Reading a nanobody interface on aldoketomutase

A proline in a surface loop is the landmark of this site: a small, rigid ring that two loops of the starting nanobody approach together. It belongs to our target, an aldoketomutase from the Terrabacteria group. Nothing here is measured in an experiment; structures and binding effects alike are computational predictions.

Target sequence: MSFKMIHENYNVSDLDKSIKFYNDALDLHEVRRKTTDDFIIAYLSNDSSDFELELTWLKEHPQAYDLGECEFHLAFKADDYKAAHKKHEEMGCICFENPEMGIYFIEDPDGYWLEILP

Starting nanobody: EVQLQASGGGLVQAGGSLRLSCAASRSSINYITIGWYRQAPGKQRELVASINGLGLTAYPDSVKGRFAISRDNAENTVYLQMNSLKPEDTAVYYCNTGRRPSLPFWGQGTQVTVSS

Predicted complex (target, then binder):
């Protein structure tokens, strides 16, 4: 018996801006969506993985989310780490760098941290 | 690596107003959540305003309605407008990015002193 990691969810205050961010920063695109009167869930991925990033928009929660201590992150491997870093620096989304470990983090519009590794 | 510099503090009478600036250099802060924090002598540092990359803001009850945070991405700067100031607002004010809370490094703050 085995288990497969299939998605991670982030609640977001502006779905269209979040989808644009993930497309621009991480080359993710919407692959499916679930829509109701009260919420929308957009599922983002790319062609290299079955794993999906799930973005949930709640009609009744327009204000910023309190991410607590925010001691969590999602990691991405970059095929061209130096080009990725330059891109993310120009976008203004780099929030933390650890050059000794050879990694850095970017922050999405709601404040979620994404780790970028070579 | 982004660097943040807080400025604009000073001495002001109760009921007055003051505007603080958090200027970013070396990197853009377009998507970066920025918070204003304050620490009075003998007290814990506390968040008094935050603004995320969407421009959405949050405030604790102690300053809600009196403080307003804003960002100007073209100037790479975040502002804190403080109105109806009280002696209890006396503190050193810091701006900082979102970061893991285990080891926050705080730069030089700006002193705000509200006289009665």
């Amino acid at each position: 018996m085995s288990f497969k990691m299939i998605h991670e969810n982030y609640n977001v205050s502006d779905l269209d801006k979040s989808i644009k961010f993930y497309n621009d920063a991480l080359d993710l695109h919407e692959v499916r969506r679930k829509t109701t009167d009260d919420f929308i869930i957009a599922y983002l991925s790319n062609d290299s993985s079955d794993f999906e990033l799930e973005l949930t928009w709640l009609k009744e929660h327009p204000q910023a989310y309190d991410l607590g201590e925010c001691e969590f992150h999602l990691a991405f491997k970059a095929d061209d780490y130096k080009a990725a870093h330059k891109k993310h620096e120009e976008m203004g989304c780099i929030c933390f760098e650890n050059p000794e470990m050879g990694i850095y983090f970017i922050e999405d519009p709601d404040g979620y941290w994404l780790e970028i590794l070579p | 690596e982004v660097q943040l510099q807080a400025s604009g503090g000073g001495l002001v009478q109760a009921g007055g107003s003051l505007r603080l600036s958090c200027a970013a250099s070396r990197s853009s802060i377009n998507y970066i959540t920025i918070g204003w924090y304050r620490q009075a002598p003998g007290k814990q540092r506390e968040l008094v305003a935050s603004i995320n990359g969407l421009g959405l803001t949050a405030y604790p009850d102690s300053v809600k309605g009196r403080f307003a945070i804003s960002r100007d991405n073209a100037e790479n700067t975040v502002y804190l407008q403080m109105n109806s100031l009280k002696p209890e607002d006396t503190a050193v004010y810091y701006c900082n990015t979102g970061r893991r809370p285990s080891l926050p490094f705080w730069g030089q703050g700006t002193q705000v002193t509200v006289s009665s």

Residues are numbered sequentially along each chain, without an antibody scheme, which makes that proline P109. In the binder's CDR1, Y31 lies against it, while T33 hydrogen-bonds to the target's E107. In CDR2, G53 bonds to the proline's backbone and L54 rests beside it. In CDR3, R100 meets the target's E71 and W113. Each trial edits the best design so far, the incumbent, and is judged against it.

1. What happens if we make Y31->N in CDR1? The variant is predicted to bind more weakly. The tyrosine nestles among the target's F21, M91, G92, C93 and P109, and shares a backbone hydrogen bond with G92. With asparagine, the binder cannot be placed reliably. A small polar amide is probably a poor substitute for a broad ring in this mostly nonpolar patch.

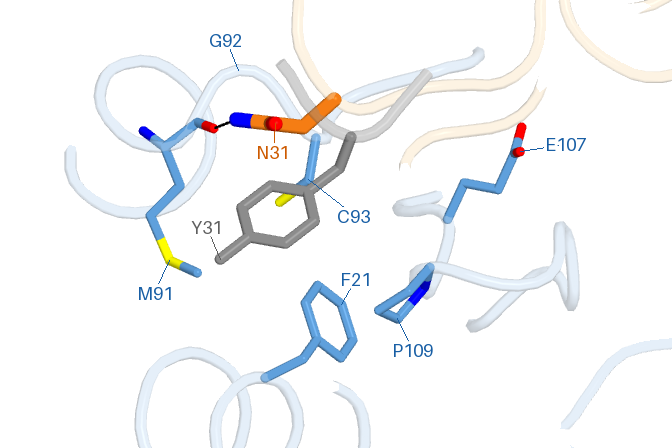
Y31->N, with the old side chain in gray, the new one in orange, and target residues including F21, M91 and P109 in blue. These views use one predicted model apiece and draw its polar contacts as dashes; the text counts only contacts that most of the models share.

2. Does one extra methyl group, S28->T, matter in CDR1? Predicted binding is about the same, so the incumbent stays. Serine only grazes the target's E89, M91 and G92. Threonine adds a hydrogen bond to the G92 backbone, but the binder's E1 loses its bond to the target's E97, and the two changes may offset each other.

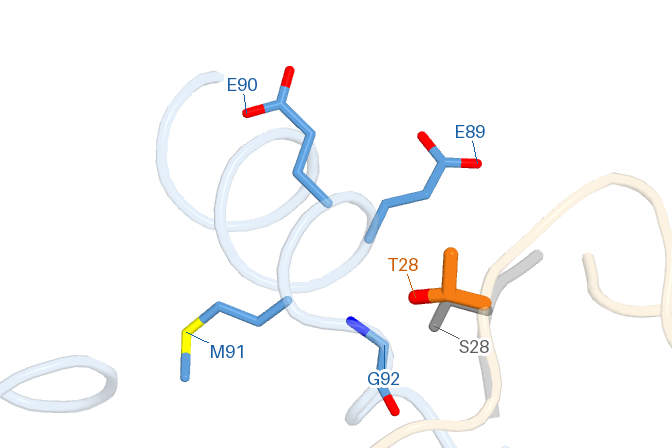
S28->T beside the target's E89, E90, M91 and G92.

3. How about two CDR1 edits together, S28->P/T33->V? This pair is predicted to bind far more weakly, and no dependable pose emerges. T33 bonds to the target's E107 through both backbone and side chain, and valine has a similar shape without the hydroxyl. Proline, replacing a serine that hardly meets the target, restricts the loop's backbone. Either edit could be responsible.

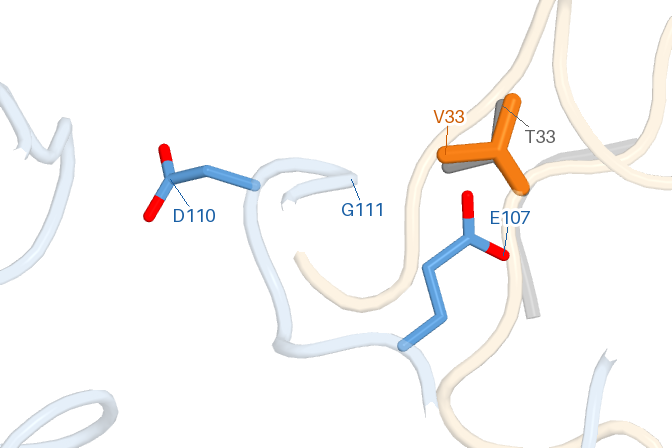
T33->V near the target's E107, D110 and G111.

4. What would you expect from L54->R in CDR2? The prediction is much weaker binding. Leucine lies against the target's S13, D14, K17 and P109, whereas the arginine variant has no trustworthy placement. Although D14 offers an opposite charge, K17 offers a like one, and this spot may simply suit a compact hydrocarbon side chain better.

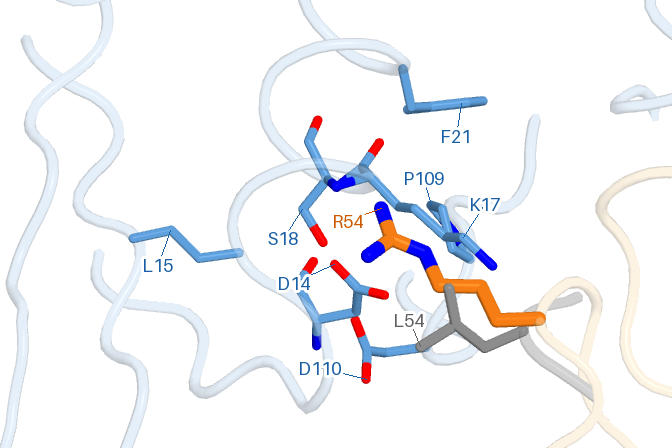
L54->R, with the variant laid onto the earlier design's pose, near the target's D14, K17, F21 and P109.

5. Suppose CDR2 takes an aromatic ring, N52->F? The nanobody is predicted to bind far more weakly. Asparagine just brushes the target's A64, P109 and D110, and with phenylalanine the arrangement of the complex becomes uncertain. Light contact need not mean spare room: the ring may crowd the interface or reshape its own loop.

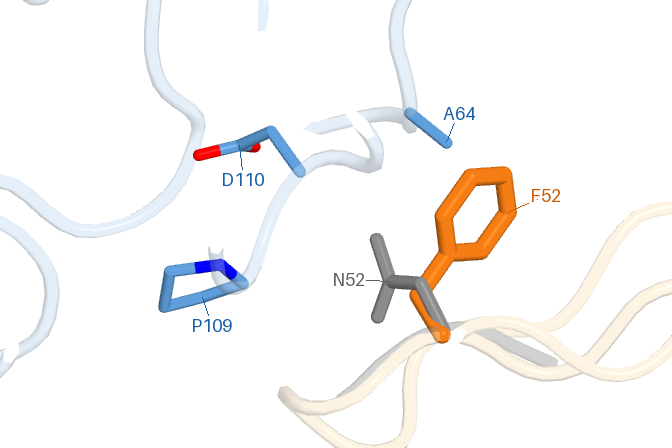
N52->F beside the target's A64, P109 and D110.

6. And what of its neighbour, with G53->L? Binding is expected to be far weaker. Glycine makes a backbone-to-backbone hydrogen bond with the target's P109, while the leucine variant finds no convincing position. Such a close approach plausibly depends on glycine's small size or its unusual freedom of backbone angles.

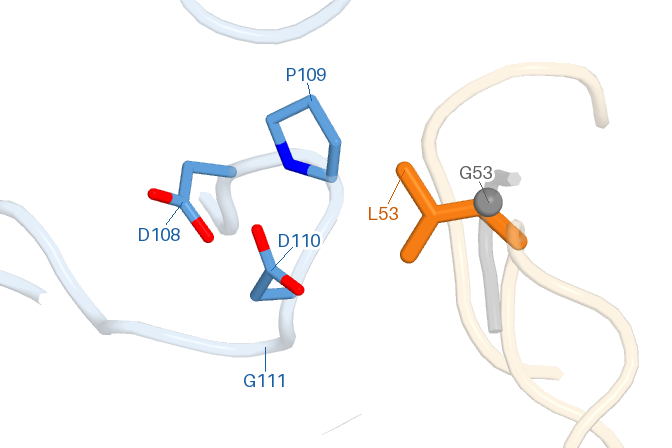
G53->L next to the target's D108, P109, D110 and G111.

7. What comes of editing CDR1 and CDR3 at once, S28->A/R99->H? The result is predicted to bind more tightly and becomes the incumbent. Alanine stays at the fringe, skimming the target's E89 and G92. Where arginine scarcely reaches the target's W113, histidine settles against C70. That new packing is an appealing explanation, but neither edit is tested alone.

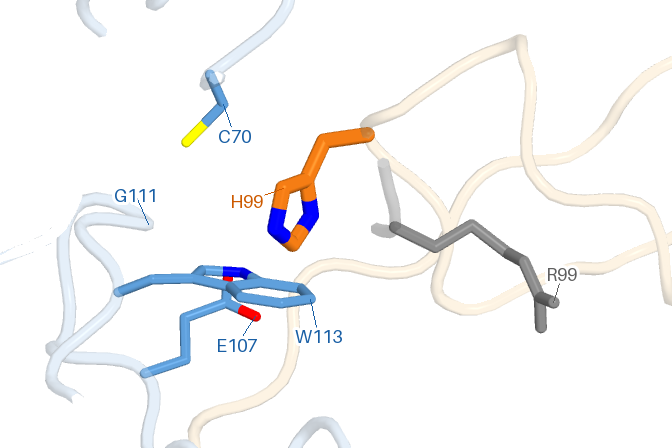
R99->H, with the old binder laid onto the new pose, among the target's C70, E107, G111 and W113.

8. Where does A28->D/I32->V take us? To a design predicted to bind far more weakly. Aspartate only skims the target's G92. Isoleucine contacts the target's C93 and C95, while the shorter valine contacts C93 and E107. The binder's T97 gains a hydrogen bond to the C95 backbone, but its N30 loses one to the target's M91. Added charge and reduced nonpolar packing could both contribute.

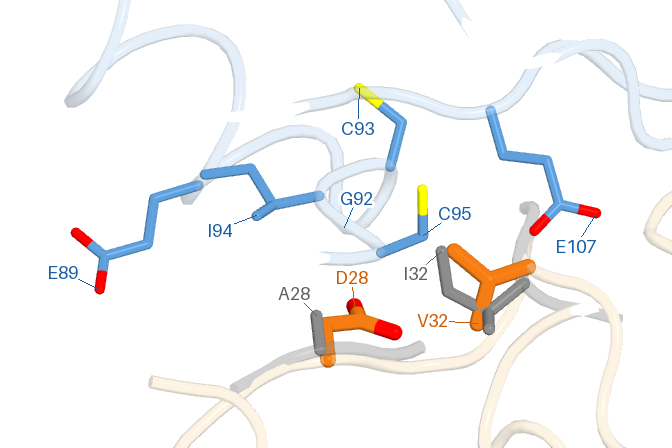
A28->D/I32->V near the target's E89, G92, C93, C95 and E107.

9. What does A28->D do by itself? It is predicted to bind more weakly, though by less than the pair. Alanine lightly touches the target's E89 and G92, and aspartate lightly touches E90 and G92, so repulsion from this acidic edge is a reasonable inference. The comparison also suggests that I32->V adds a cost, at least alongside the aspartate.

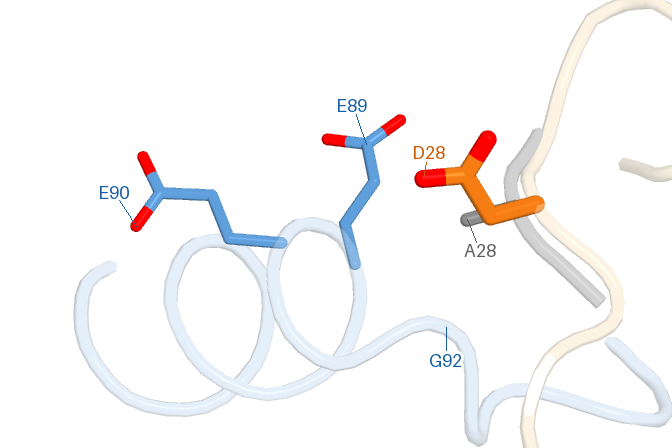
A28->D beside the target's E89, E90 and G92.

10. How does a shorter hydrophobic side chain fare, with L54->V? The model has it binding more weakly. Valine keeps contact with the target's P109 and makes a backbone hydrogen bond to it, but gives up leucine's contacts with S13, D14 and K17. Taken with the arginine trial, this suggests a need for both reach and nonpolar character.

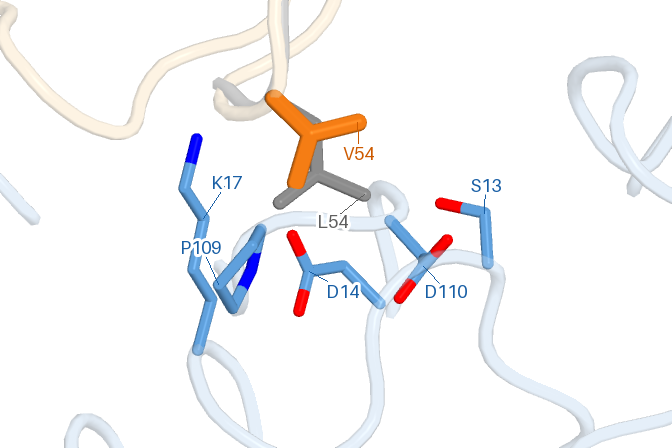
L54->V with the target's S13, D14, K17 and P109.

11. What does Y31->N do in the present incumbent? Here it is predicted to bind far more weakly. Asparagine retains the backbone bond to the target's G92 and adds a hydrogen bond to the M91 backbone, but the ring's packing disappears. The binder's N30 also loses its bonds to those two residues. New contacts from the binder's I32 and T97 apparently cannot compensate.

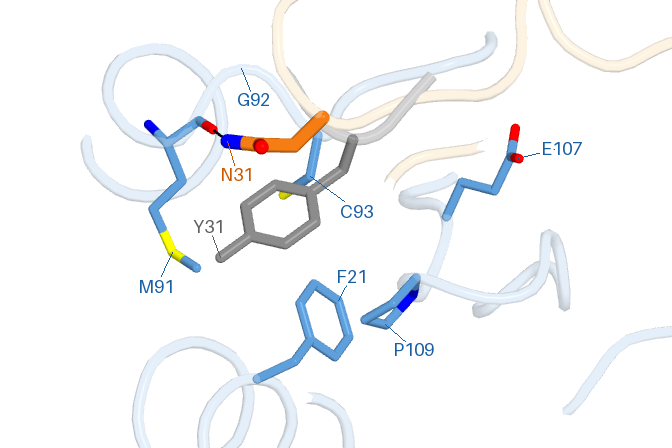
Y31->N among the target's F21, M91, G92, C93 and P109.

12. What if the base of CDR3 receives T97->L? Tighter binding is predicted, and the edit is carried forward. Threonine makes only glancing contact with the target's C95, whereas leucine leans on the target's W113. A longer hydrocarbon side chain suits tryptophan's broad ring, so burying more nonpolar surface is the likely benefit.

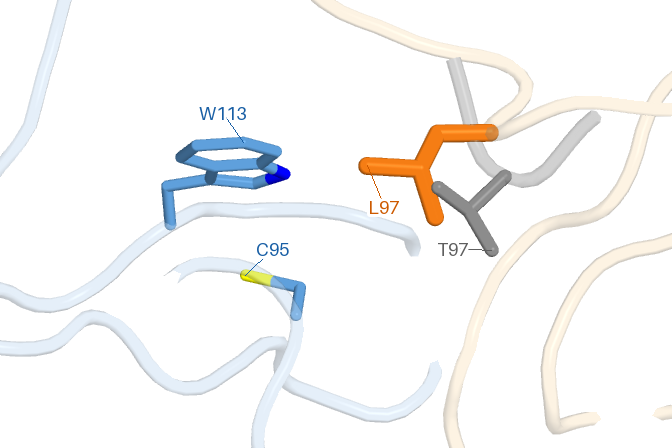
T97->L beside the target's C95 and W113.

13. How would you call Y31->M/H99->Y? The pair is predicted to bind much more weakly. Methionine still meets the target's F21, M91, G92 and C93 but misses P109. Tyrosine at binder position 99 touches the same target residues as histidine: L67, C70 and G111. The binder's N30 and L54 also lose links to the target's G92 and S13, respectively. Suspicion falls on position 31, although this trial cannot separate the edits.

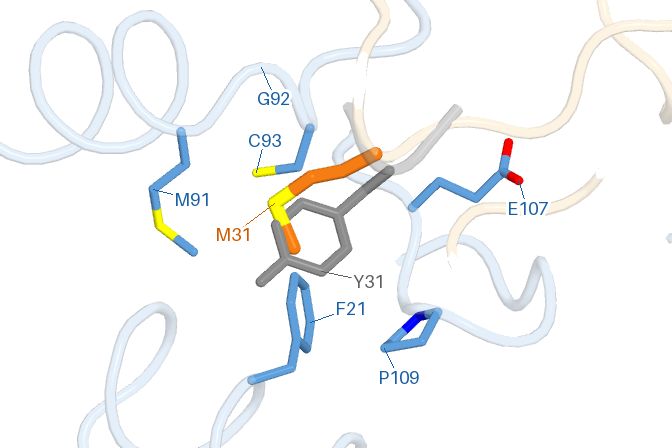
Y31->M among the target's F21, M91, C93 and P109.

14. Does P104->G, further along CDR3, change anything? It is predicted to bind more tightly, giving us a new incumbent. Neither residue has a lasting contact with the target, and the binder even loses R100's packing and S102's hydrogen bond at the target's E71. The contacts do not explain the gain; a more flexible loop is only a guess.

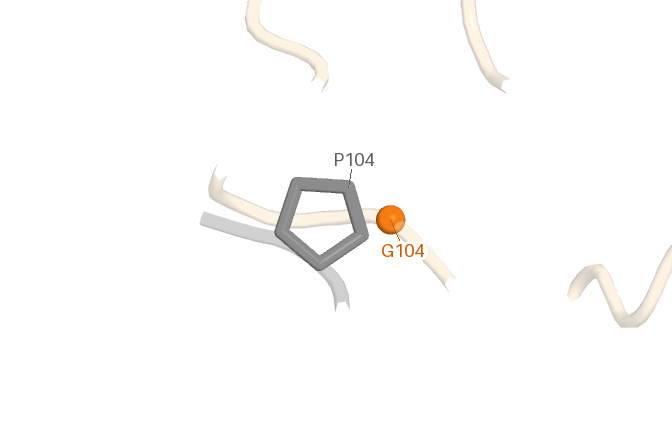
P104->G, with no target residue close enough to be drawn.

15. What follows from making CDR2 more polar, with G53->K/L54->S? The variant is expected to bind far more weakly, and its pose is unresolved. Lysine adds bulk where glycine bonds to the backbone of the target's P109, while serine removes the hydrocarbon that spans the target's S13, D14, K17 and P109. Earlier single edits at both positions make either a plausible cause.

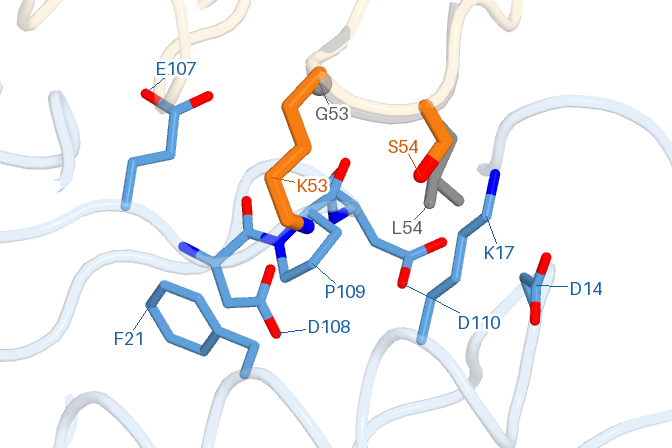
G53->K/L54->S, with the variant laid onto the earlier design's pose, near the target's D14, K17, P109 and D110.

16. What about an acid in CDR1, Y31->D? Predicted binding is far weaker. The backbone bond to the target's G92 survives, but of the tyrosine's packing partners only C93 remains. Aspartate is too short to cover the patch, and holding a charge near nonpolar groups probably adds a penalty.

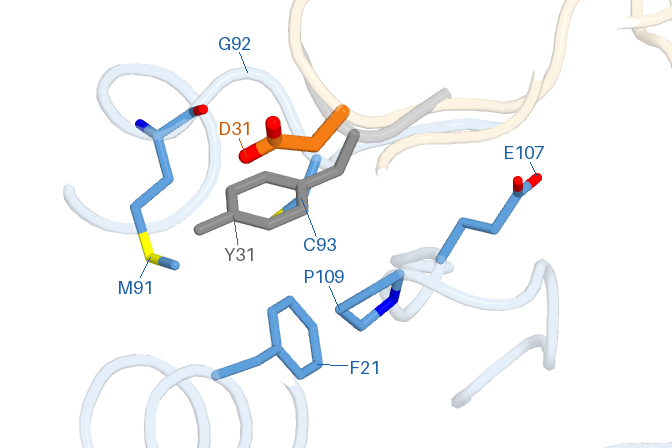
Y31->D near the target's F21, G92, C93 and P109.

17. And a long, positive side chain, Y31->R? This too is predicted to bind far more weakly. Arginine keeps just the target's C93 and the backbone bond to G92. The binder's R100 gains hydrogen bonds to the target backbone at C70 and F72, while the binder's N30 loses those at M91 and G92. Length alone does not seem to replace an aromatic ring.

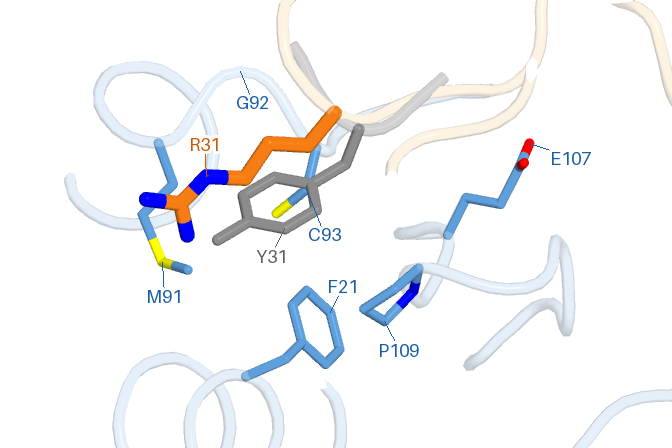
Y31->R among the target's F21, M91, G92, C93 and P109.

18. How does CDR3 respond to H99->G/R100->P? The design is computed to bind much more weakly. Glycine gives up histidine's packing against the target's L67, C70 and G111. Proline touches the target's C70, E71 and W113 but cannot form arginine's salt bridge to E71. The binder's L97 also parts from W113, and its L54 from the target's S13. The loop may be rearranging, and neither edit can be singled out.

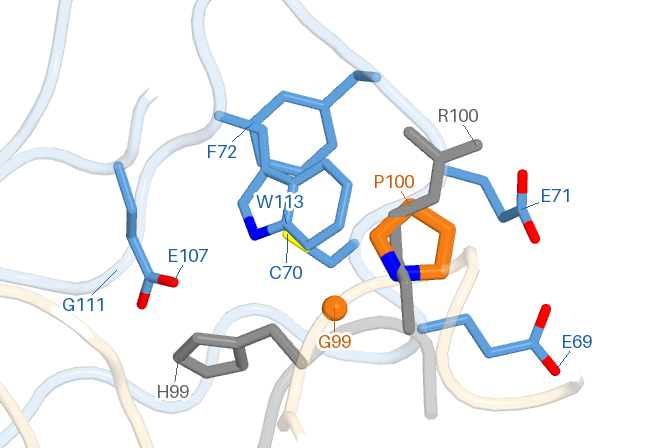
H99->G/R100->P beside the target's C70, E71, G111 and W113.

19. What happens when a hydroxyl gives way to an amide, T33->N? Predicted binding is essentially unchanged, and the incumbent stays. Asparagine keeps the backbone hydrogen bond to the target's E107 but loses the side-chain one. Meanwhile the binder's H99 gains bonds to the target's E107 and the backbone of G111, which may make up the difference.

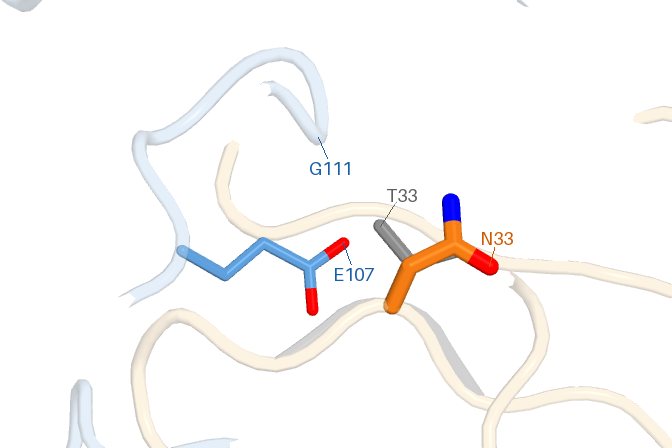
T33->N next to the target's E107 and G111.

The best design overall comes from trial 14 and carries S28->A/T97->L/R99->H/P104->G. It is predicted to bind far more tightly than the starting nanobody, with a confidently modelled interface.

Final nanobody: EVQLQASGGGLVQAGGSLRLSCAASRSAINYITIGWYRQAPGKQRELVASINGLGLTAYPDSVKGRFAISRDNAENTVYLQMNSLKPEDTAVYYCNLGHRPSLGFWGQGTQVTVSS

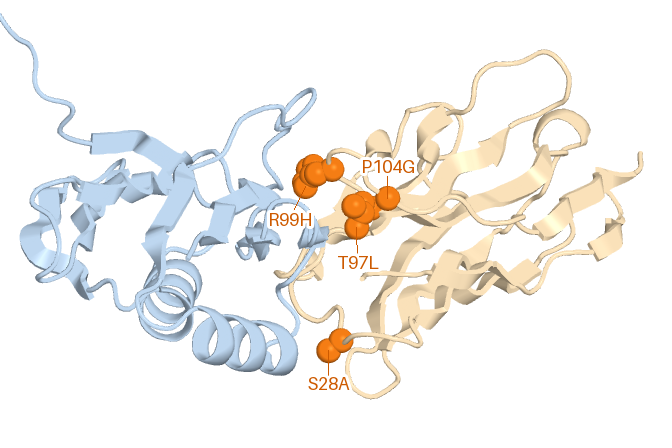
The whole final complex, with the target in pale blue, the binder in pale orange, and side chains that differ from the start as orange spheres.

So what does this target want? Around its P109, the predictions favor three binder residues: an aromatic Y31 that also covers the target's F21, M91 and C93, a tiny G53 that bonds backbone to backbone, and a nonpolar L54 long enough to reach the target's S13, D14 and K17. The binder's N30 supports them with hydrogen bonds, and its I32 with packing against the target's C93 and C95. Facing the target's E107, binder position 33 accepts either threonine or asparagine.

In CDR3, the predictions favor a hydrophobic L97 against the target's W113 and, for reasons the contacts leave open, glycine at 104. The favored design also sets H99 against the target's L67, C70 and G111, and pairs a positive R100 with the target's E71, though neither position is tested alone.

The predictions argue against trading the binder's Y31 for a small polar or charged residue, adding bulk at 52 or 53, shortening or charging L54, placing an acid at 28, and replacing H99 and R100 together with glycine and proline. At binder positions 31 and 54, extra hydrogen bonds are not predicted to repay the loss of well-fitted nonpolar contact.